The starting design is a 72-residue minibinder of three helices, and it has no well-defined position on its target, a helix-turn-helix domain-containing protein from Clostridia. All structures and outcomes described here are computed, and none has been checked by experiment.

Target sequence: MRTWTKRDPVKNYFPLPNEIYQLGLSHGAIAVYGYLLRIEDRRTYQCHPSYATIGKAVGMSNNTVRKYVQELEERGLIRTERTSIITRDGRKQNGSLLYTILPIQFSIDQFYRRQMDAVDRAKERQRVARRMEQTSV

Starting binder sequence: DIKELLEKRFDELKKEMRKYSKEMEKFYKAVGSSRISYHELEKNKEFKEFMKEFRRFMKELQKLIILLKLFQ

This is the structural model for those sequences.
């Protein structure tokens, strides 16, 4: 009889927040977030991959990566900043985005506020429906 | 009536959620303005105490939301 080692205990792993699957994120957003978390500088919580670099890592087109980056920023998991580079000619060109990984606690707060709003909307729909039944007689 | 009791508890938790969201906004602003780094926030005693209370609250809220969805 042998025991199973679940994972390499100290190498080739990075932590993912336990709450990531409770936020209602699309599967592609979780994949992109995981890659950004893997490559972040642990002191600054920042990284600057191109969309193409992300897409190669997670199997997505640039347009698809952009969509999931937007989802992550809307949900409060990351912040993005545009960058520029100066070419040898002195011309200014667009660089890759600078990503800042935000504390997941901010996204958790936002998610539960949305959940509470959904319950309130369901209650209001029921209240309106009952009033319509009463007035339609 | 069980549904009525759950809805009353939900209204109570909405008030508590507003308090937690206001406190979370303070921490969010501090990080966004670069007054405190994420690393410093994780170690901050006030934030750690806040998060303990918030996690306990979130567990209750999640259970209540699940129960209320079953009655809809």
């Amino acid at each position: 009889m042998r025991t199973w080692t679940k994972r390499d205990p100290v190498k080739n792993y990075f932590p993912l927040p336990n709450e990531i699957y409770q936020l209602g994120l699309s599967h592609g957003a979780i994949a992109v977030y995981g890659y950004l978390l893997r490559i972040e500088d642990r002191r600054t919580y920042q990284c600057h991959p191109s969309y193409a670099t992300i897409g190669k890592a997670v199997g997505m087109s640039n347009n698809t990566v952009r969509k999931y980056v937007q989802e992550l920023e809307e949900r409060g998991l990351i912040r993005t900043e545009r960058t520029s580079i100066i070419t040898r000619d002195g011309r200014k060109q667009n660089g890759s985005l600078l990503y800042t990984i935000l504390p997941i606690q901010f996204s958790i707060d936002q998610f539960y506020r949305r959940q509470m709003d959904a319950v309130d909307r369901a209650k209001e729909r029921q209240r309106v429906a009952r009033r319509m039944e009463q007035t339609s007689v | 009536d069980i549904k009525e009791l759950l809805e009353k508890r939900f209204d109570e938790l909405k008030k508590e959620m507003r308090k937690y969201s206001k406190e979370m906004e303070k921490f969010y602003k501090a990080v966004g303005s670069s007054r405190i780094s994420y690393h410093e926030l994780e170690k901050n005693k006030e934030f750690k105490e806040f998060m303990k209370e918030f996690r306990r609250f979130m567990k209750e809220l999640q259970k209540l939301i699940i129960l209320l969805k079953l009655f809809q």

Each trial mutates the parent, meaning the best design so far, and is compared with it. Mutations are always in the binder.

The first trial is Q62K, in helix 3, where Gln62 has no contacts that can be reliably assigned. The ranking is unchanged. The lysine variant is no more definitely placed, and the parent stays.

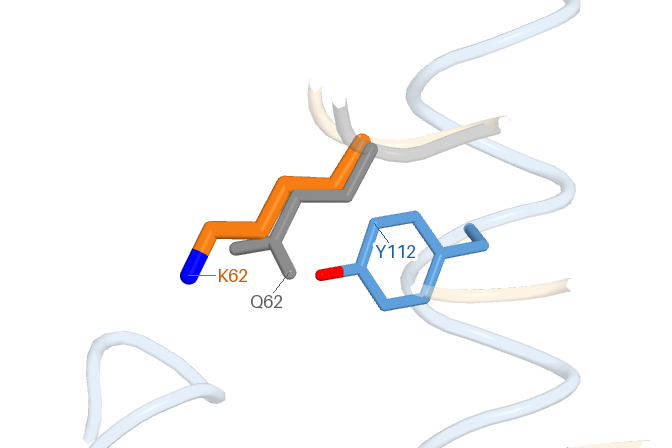
Q62K near target Tyr112, with the old side chain in gray, the new one in orange and target residues in blue. The close-ups each come from a single predicted structure, whose polar contacts are dashed; a bond that most other predictions lack is treated as absent in the text.

Y28K replaces Tyr28 of helix 1, whose partners are likewise undefined. This design ranks far higher and becomes the parent. Lys28 lies against target Phe106 and forms a salt bridge with Asp109, although the like charge of Arg113 is close. Lysine probably helps settle the pose because its hydrocarbon stem suits the aromatic ring while its amine suits the acid.

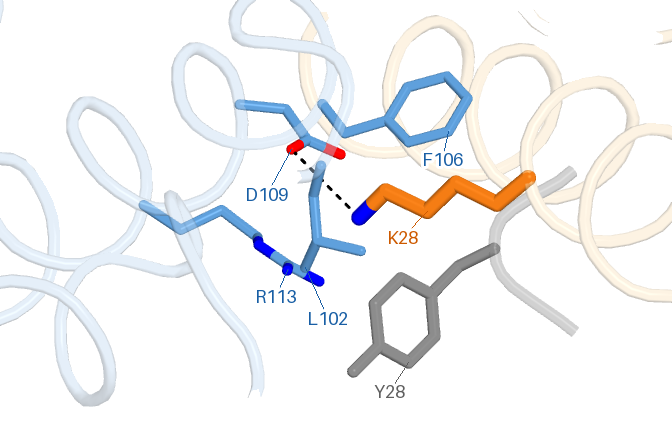
Y28K beside target Phe106, Asp109 and Arg113.

In Q62K + K69R, the old residues only graze target Tyr112 and Gln115, respectively. The variant ranks level with the parent and is not kept. Arg69 hydrogen-bonds to Gln115, apparently to little effect, and Lys62 remains at the fringe of Tyr112.

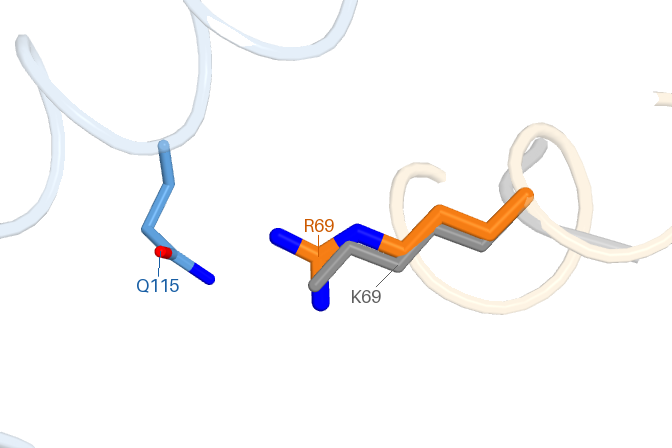
K69R beside target Gln115.

V31L + F47Y alters Val31, which rests on target Phe106, and Phe47, which rests on Gln105. It ranks far lower. Leu31 still meets Phe106, but Tyr47 now lies on Pro103. The binder's Leu41 loses Pro103 and Phe106, and its Arg55 loses a salt bridge to Glu19, suggesting a shifted interface.

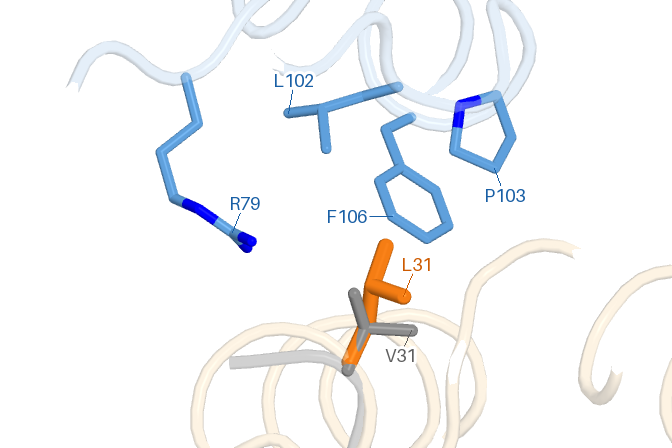
V31L near target Leu102, Pro103 and Phe106, with the old binder superimposed on the new pose.

V31L alone tests the valine next to target Phe106. It too ranks far lower, so this mutation is enough to cause a large drop. Leucine retains Phe106, but binder Leu41 again loses its contacts and Phe47 leaves Gln105. The extra bulk may displace neighboring side chains.

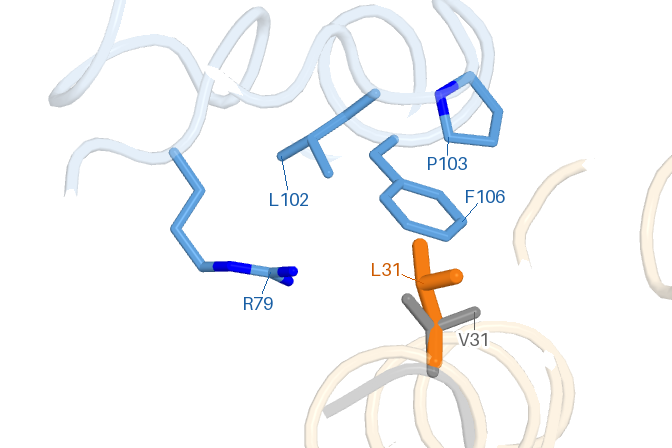
V31L alone near target Pro103 and Phe106, with the old binder superimposed on the new pose.

F10Y + Y38R + Q62K changes a residue in each helix. Phe10 sits on target Met116 and Val119, Tyr38 sits on Tyr45 and Pro103, and Gln62 skims Tyr112. The combination ranks higher, and all three mutations are carried forward. Tyr10 preserves the packing and adds hydrogen bonds to Asp120 and the Met116 backbone. Arg38 extends its contacts to Thr100 and Leu102 and hydrogen-bonds to the Ile101 backbone, while Lys62 lies on Tyr112 and hydrogen-bonds to Gln22. Adding polar bonds without giving up packing plausibly helps, though no single mutation can be credited.

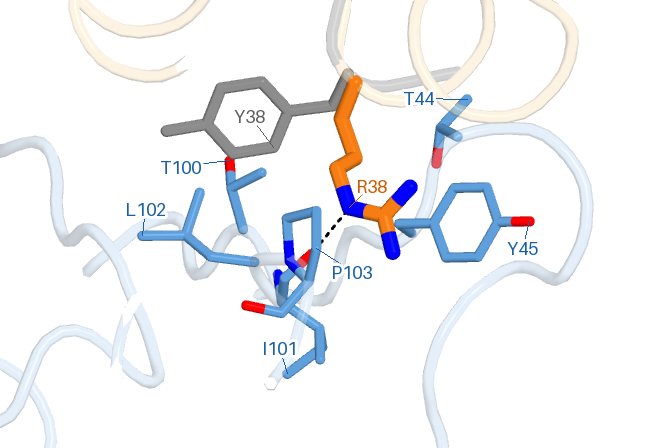
Y38R among target Tyr45 and Thr100 to Pro103, with the old binder superimposed on the new pose.

Y10H + K28H replaces the tyrosine that engages target Met116, Val119 and Asp120, and the lysine that engages Phe106 and Asp109. The ranking falls far lower. His10 keeps only Val119, and His28 only its packing on Phe106. Short and mostly uncharged, histidine seems unable to supply the former polar bonds, though either site could be responsible.

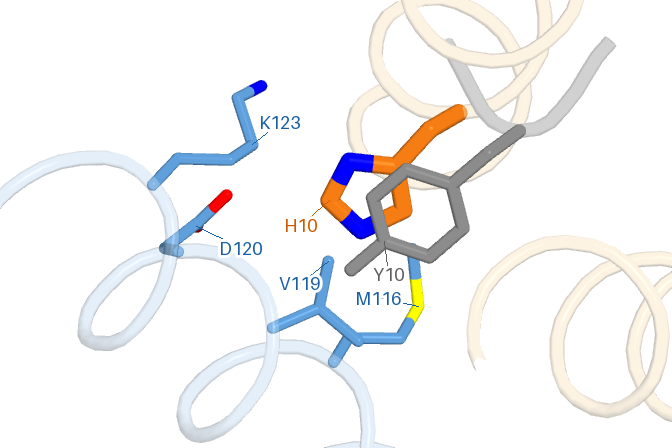
Y10H near target Met116, Val119 and Asp120.

In K14R + Q72Y, Lys14 starts out against target Met116 and paired with Asp120, while the terminal Gln72 brushes Ala122. There is no appreciable change in rank, and the parent stands. Arg14 reproduces the lysine's contacts, and Tyr72 lies along Ala122, Lys123 and Gln126. Extra packing at a possibly mobile chain end seems to count for little.

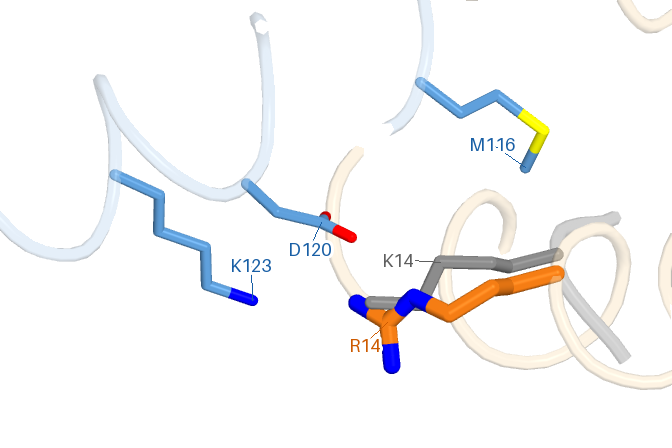
K14R beside target Met116 and Asp120.

Y10V + S34D exchanges the tyrosine at target Met116, Val119 and Asp120, along with a loop serine that has no lasting partner. The result ranks far lower. Asp34 gains a salt bridge to Arg79, but Val10 loses hold of the target and binder Asp11 parts from Lys123. Valine is probably too short to fill the tyrosine's place.

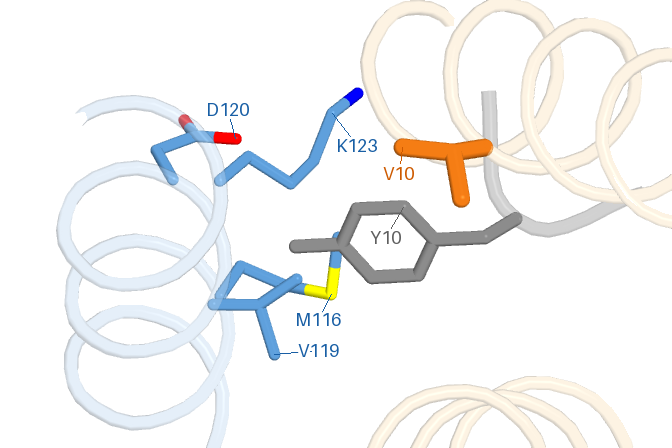
Y10V near target Met116, Val119, Asp120 and Lys123.

E12V concerns a helix 1 glutamate that makes no sustained contact with the target. It ranks about the same and is set aside. Val12 makes none either, as expected of a position outside the interface.

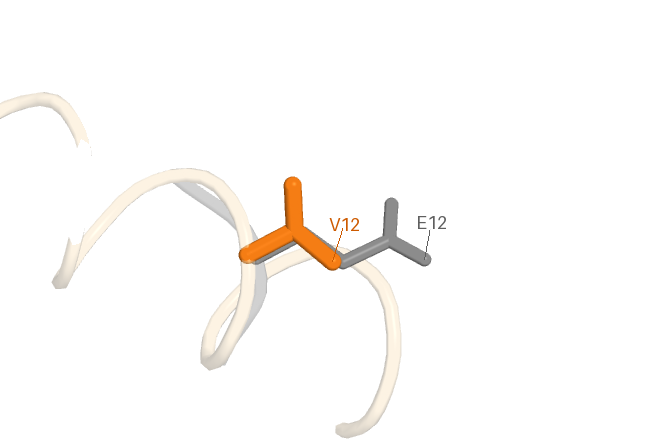
E12V, with no target residue near enough to show.

R38S shortens the arginine that spans target Tyr45 and Thr100 to Pro103. On its own, this mutation ranks lower. Ser38 still touches Tyr45 and Pro103, but loses Thr100, Leu102 and the hydrogen bond to Ile101. Arginine's reach therefore appears useful here.

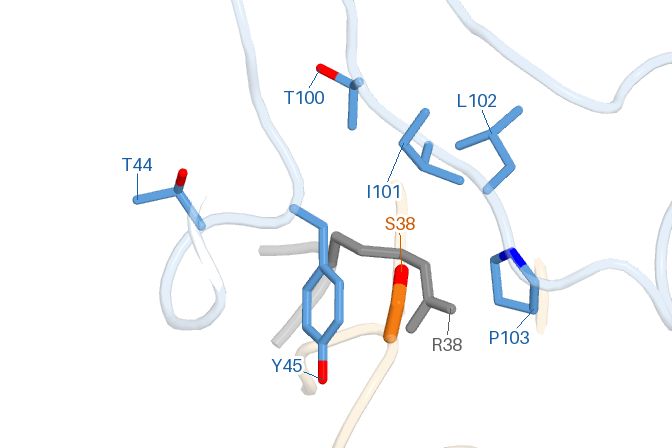
R38S near target Tyr45 and Thr100 to Pro103.

Y10N + D11T + K69L involves the tyrosine on target Met116 and Val119, the aspartate paired with Lys123, and the lysine hydrogen-bonded to Gln115. This variant ranks far lower. Asn10 scarcely meets the target, Thr11 has no stable partner, and Leu69 lies on Val119. Binder Glu7 takes over the bridge to Lys123. Every replacement of Tyr10 has accompanied a large drop, which suggests its ring and hydroxyl matter, although none was made alone.

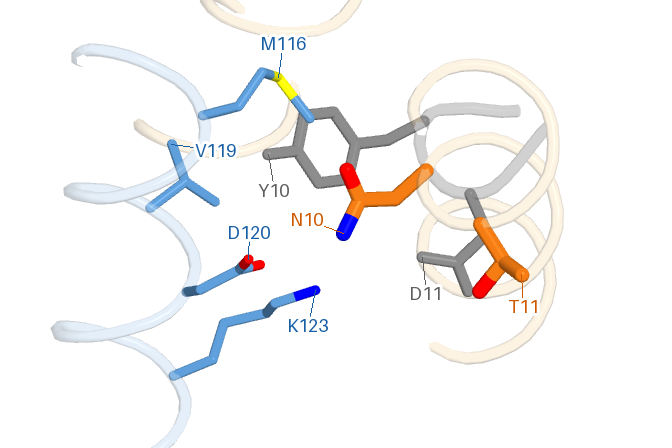
Y10N + D11T near target Met116, Val119, Asp120 and Lys123.

K28R + K62L changes two lysines, one engaging target Phe106 and Asp109, the other Gln22 and Tyr112. The pair ranks lower. Arg28 retains the lysine's favorable contacts, whereas Leu62 cannot hydrogen-bond to Gln22 and hardly reaches Tyr112. Position 62 is the more obvious suspect, but contacts elsewhere also shift.

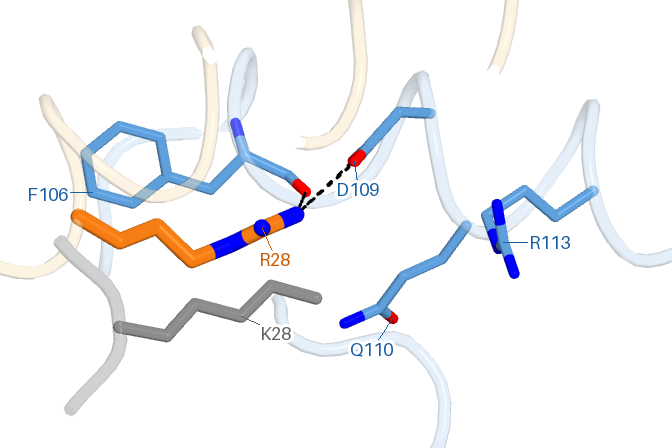
K28R beside target Phe106, Asp109 and Arg113.

M17S + V31A trims Met17, which lies across target Asp109 and Met116, and Val31, whose backbone hydrogen-bonds to Arg79. Lower is how this design ranks as well. Ser17 only grazes Met116, and Ala31 touches Phe106 without the bond to Arg79. Lost packing around Met116 may contribute, since binder Lys14 also leaves that residue.

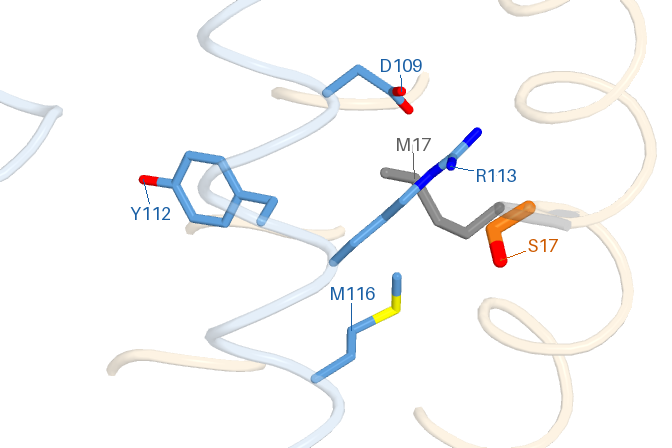
M17S near target Asp109 and Met116.

R38V + L41S alters helix 2, where Arg38 covers target Tyr45 and Thr100 to Pro103, and Leu41 lightly touches Pro103 and Phe106. The design ranks lower than the parent. Neither new residue stays in contact with the target, consistent with a need for length at position 38.

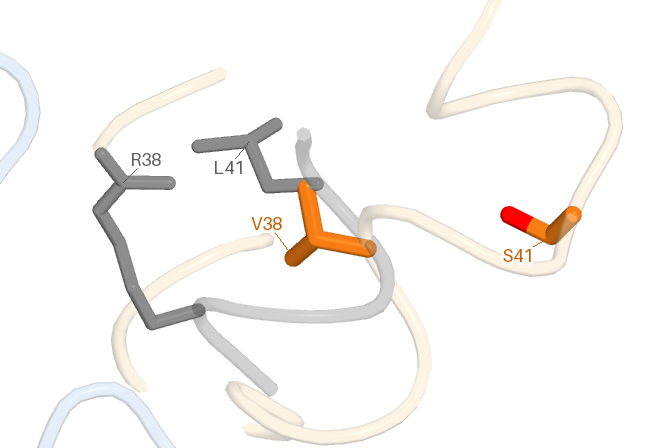
R38V + L41S, with the old binder superimposed on the new pose and no target residue near enough to show.

G32F + M51I replaces a glycine at the edge of target Arg79 and a methionine resting on Gln105. It ranks higher and becomes the parent. Phe32 packs against Arg79 and Leu102, and its backbone hydrogen-bonds to Arg79, while Ile51 keeps Gln105. The ring probably covers surface that glycine left bare, though the isoleucine may also contribute. The gain comes despite binder Lys28 losing its salt bridge to Asp109.

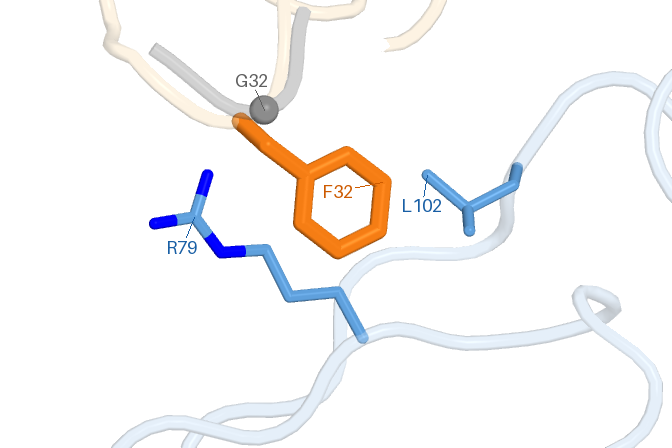
G32F beside target Arg79 and Leu102.

E25D + I66E changes two residues with no persistent target contact. The ranking holds steady, and neither is adopted. Asp25 forms a salt bridge with target Arg113 but approaches the like-charged Asp109, so attraction and repulsion may cancel. Glu66 finds no partner, and binder Lys28 regains its bridge without evident benefit.

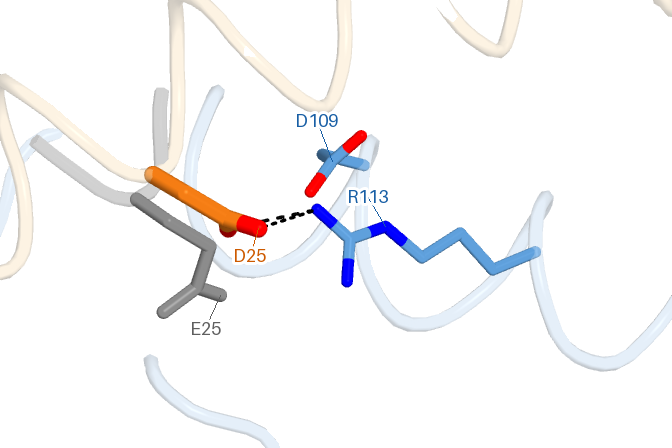
E25D near target Asp109 and Arg113.

In M24Y + R55K, Met24 initially lies across target Gln105, Phe106 and Asp109, and Arg55 skims Gln105. The variant ranks far lower. Both new residues keep the same partners, and binder Leu41 loses Pro103. A rigid ring may fit less well than flexible methionine, but the contacts do not explain so large a drop.

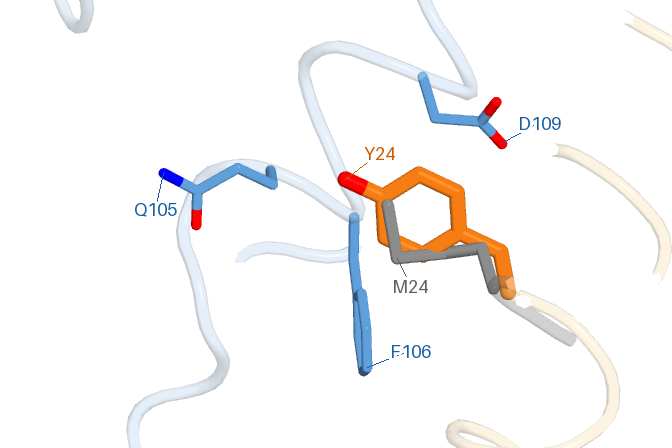
M24Y beside target Gln105, Phe106 and Asp109.

The best design overall is thus F10Y + Y28K + G32F + Y38R + M51I + Q62K. It ranks far higher than the start and has a confidently predicted interface.

Final binder sequence: DIKELLEKRYDELKKEMRKYSKEMEKFKKAVFSSRISRHELEKNKEFKEFIKEFRRFMKELKKLIILLKLFQ

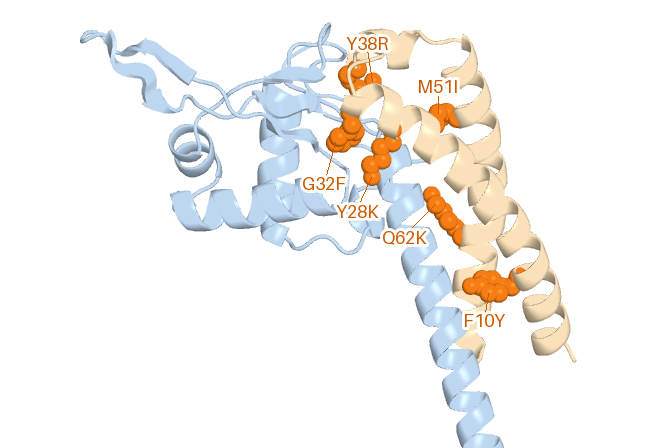
The final complex, with the target in pale blue, the binder in pale orange and the mutated side chains as orange spheres.

The predictions favor a binder that covers the target's helix from Gln105 to Lys123 with side chains combining packing and polar bonds. Tyrosine suits binder position 10, against Met116, Val119 and Asp120, with Asp11 and Lys14 supplying complementary charges nearby. Lysine suits position 28, beside Phe106, although its salt bridge appears dispensable. Binder Met17, Met24, Phe27, Phe47, Ile51, Phe54 and Met58 provide nonpolar cover, and Lys62 lies on Tyr112. On the adjoining strands and loops, the models favor a long arginine at 38, reaching the Ile101 backbone, and probably an aromatic ring at 32, against Arg79 and Leu102. They disfavor leucine in place of Val31, a shortened side chain at 38 and, from combined mutations only, smaller residues at 10 or 17 and tyrosine at 24. Additional contacts at the margins bring little predicted gain.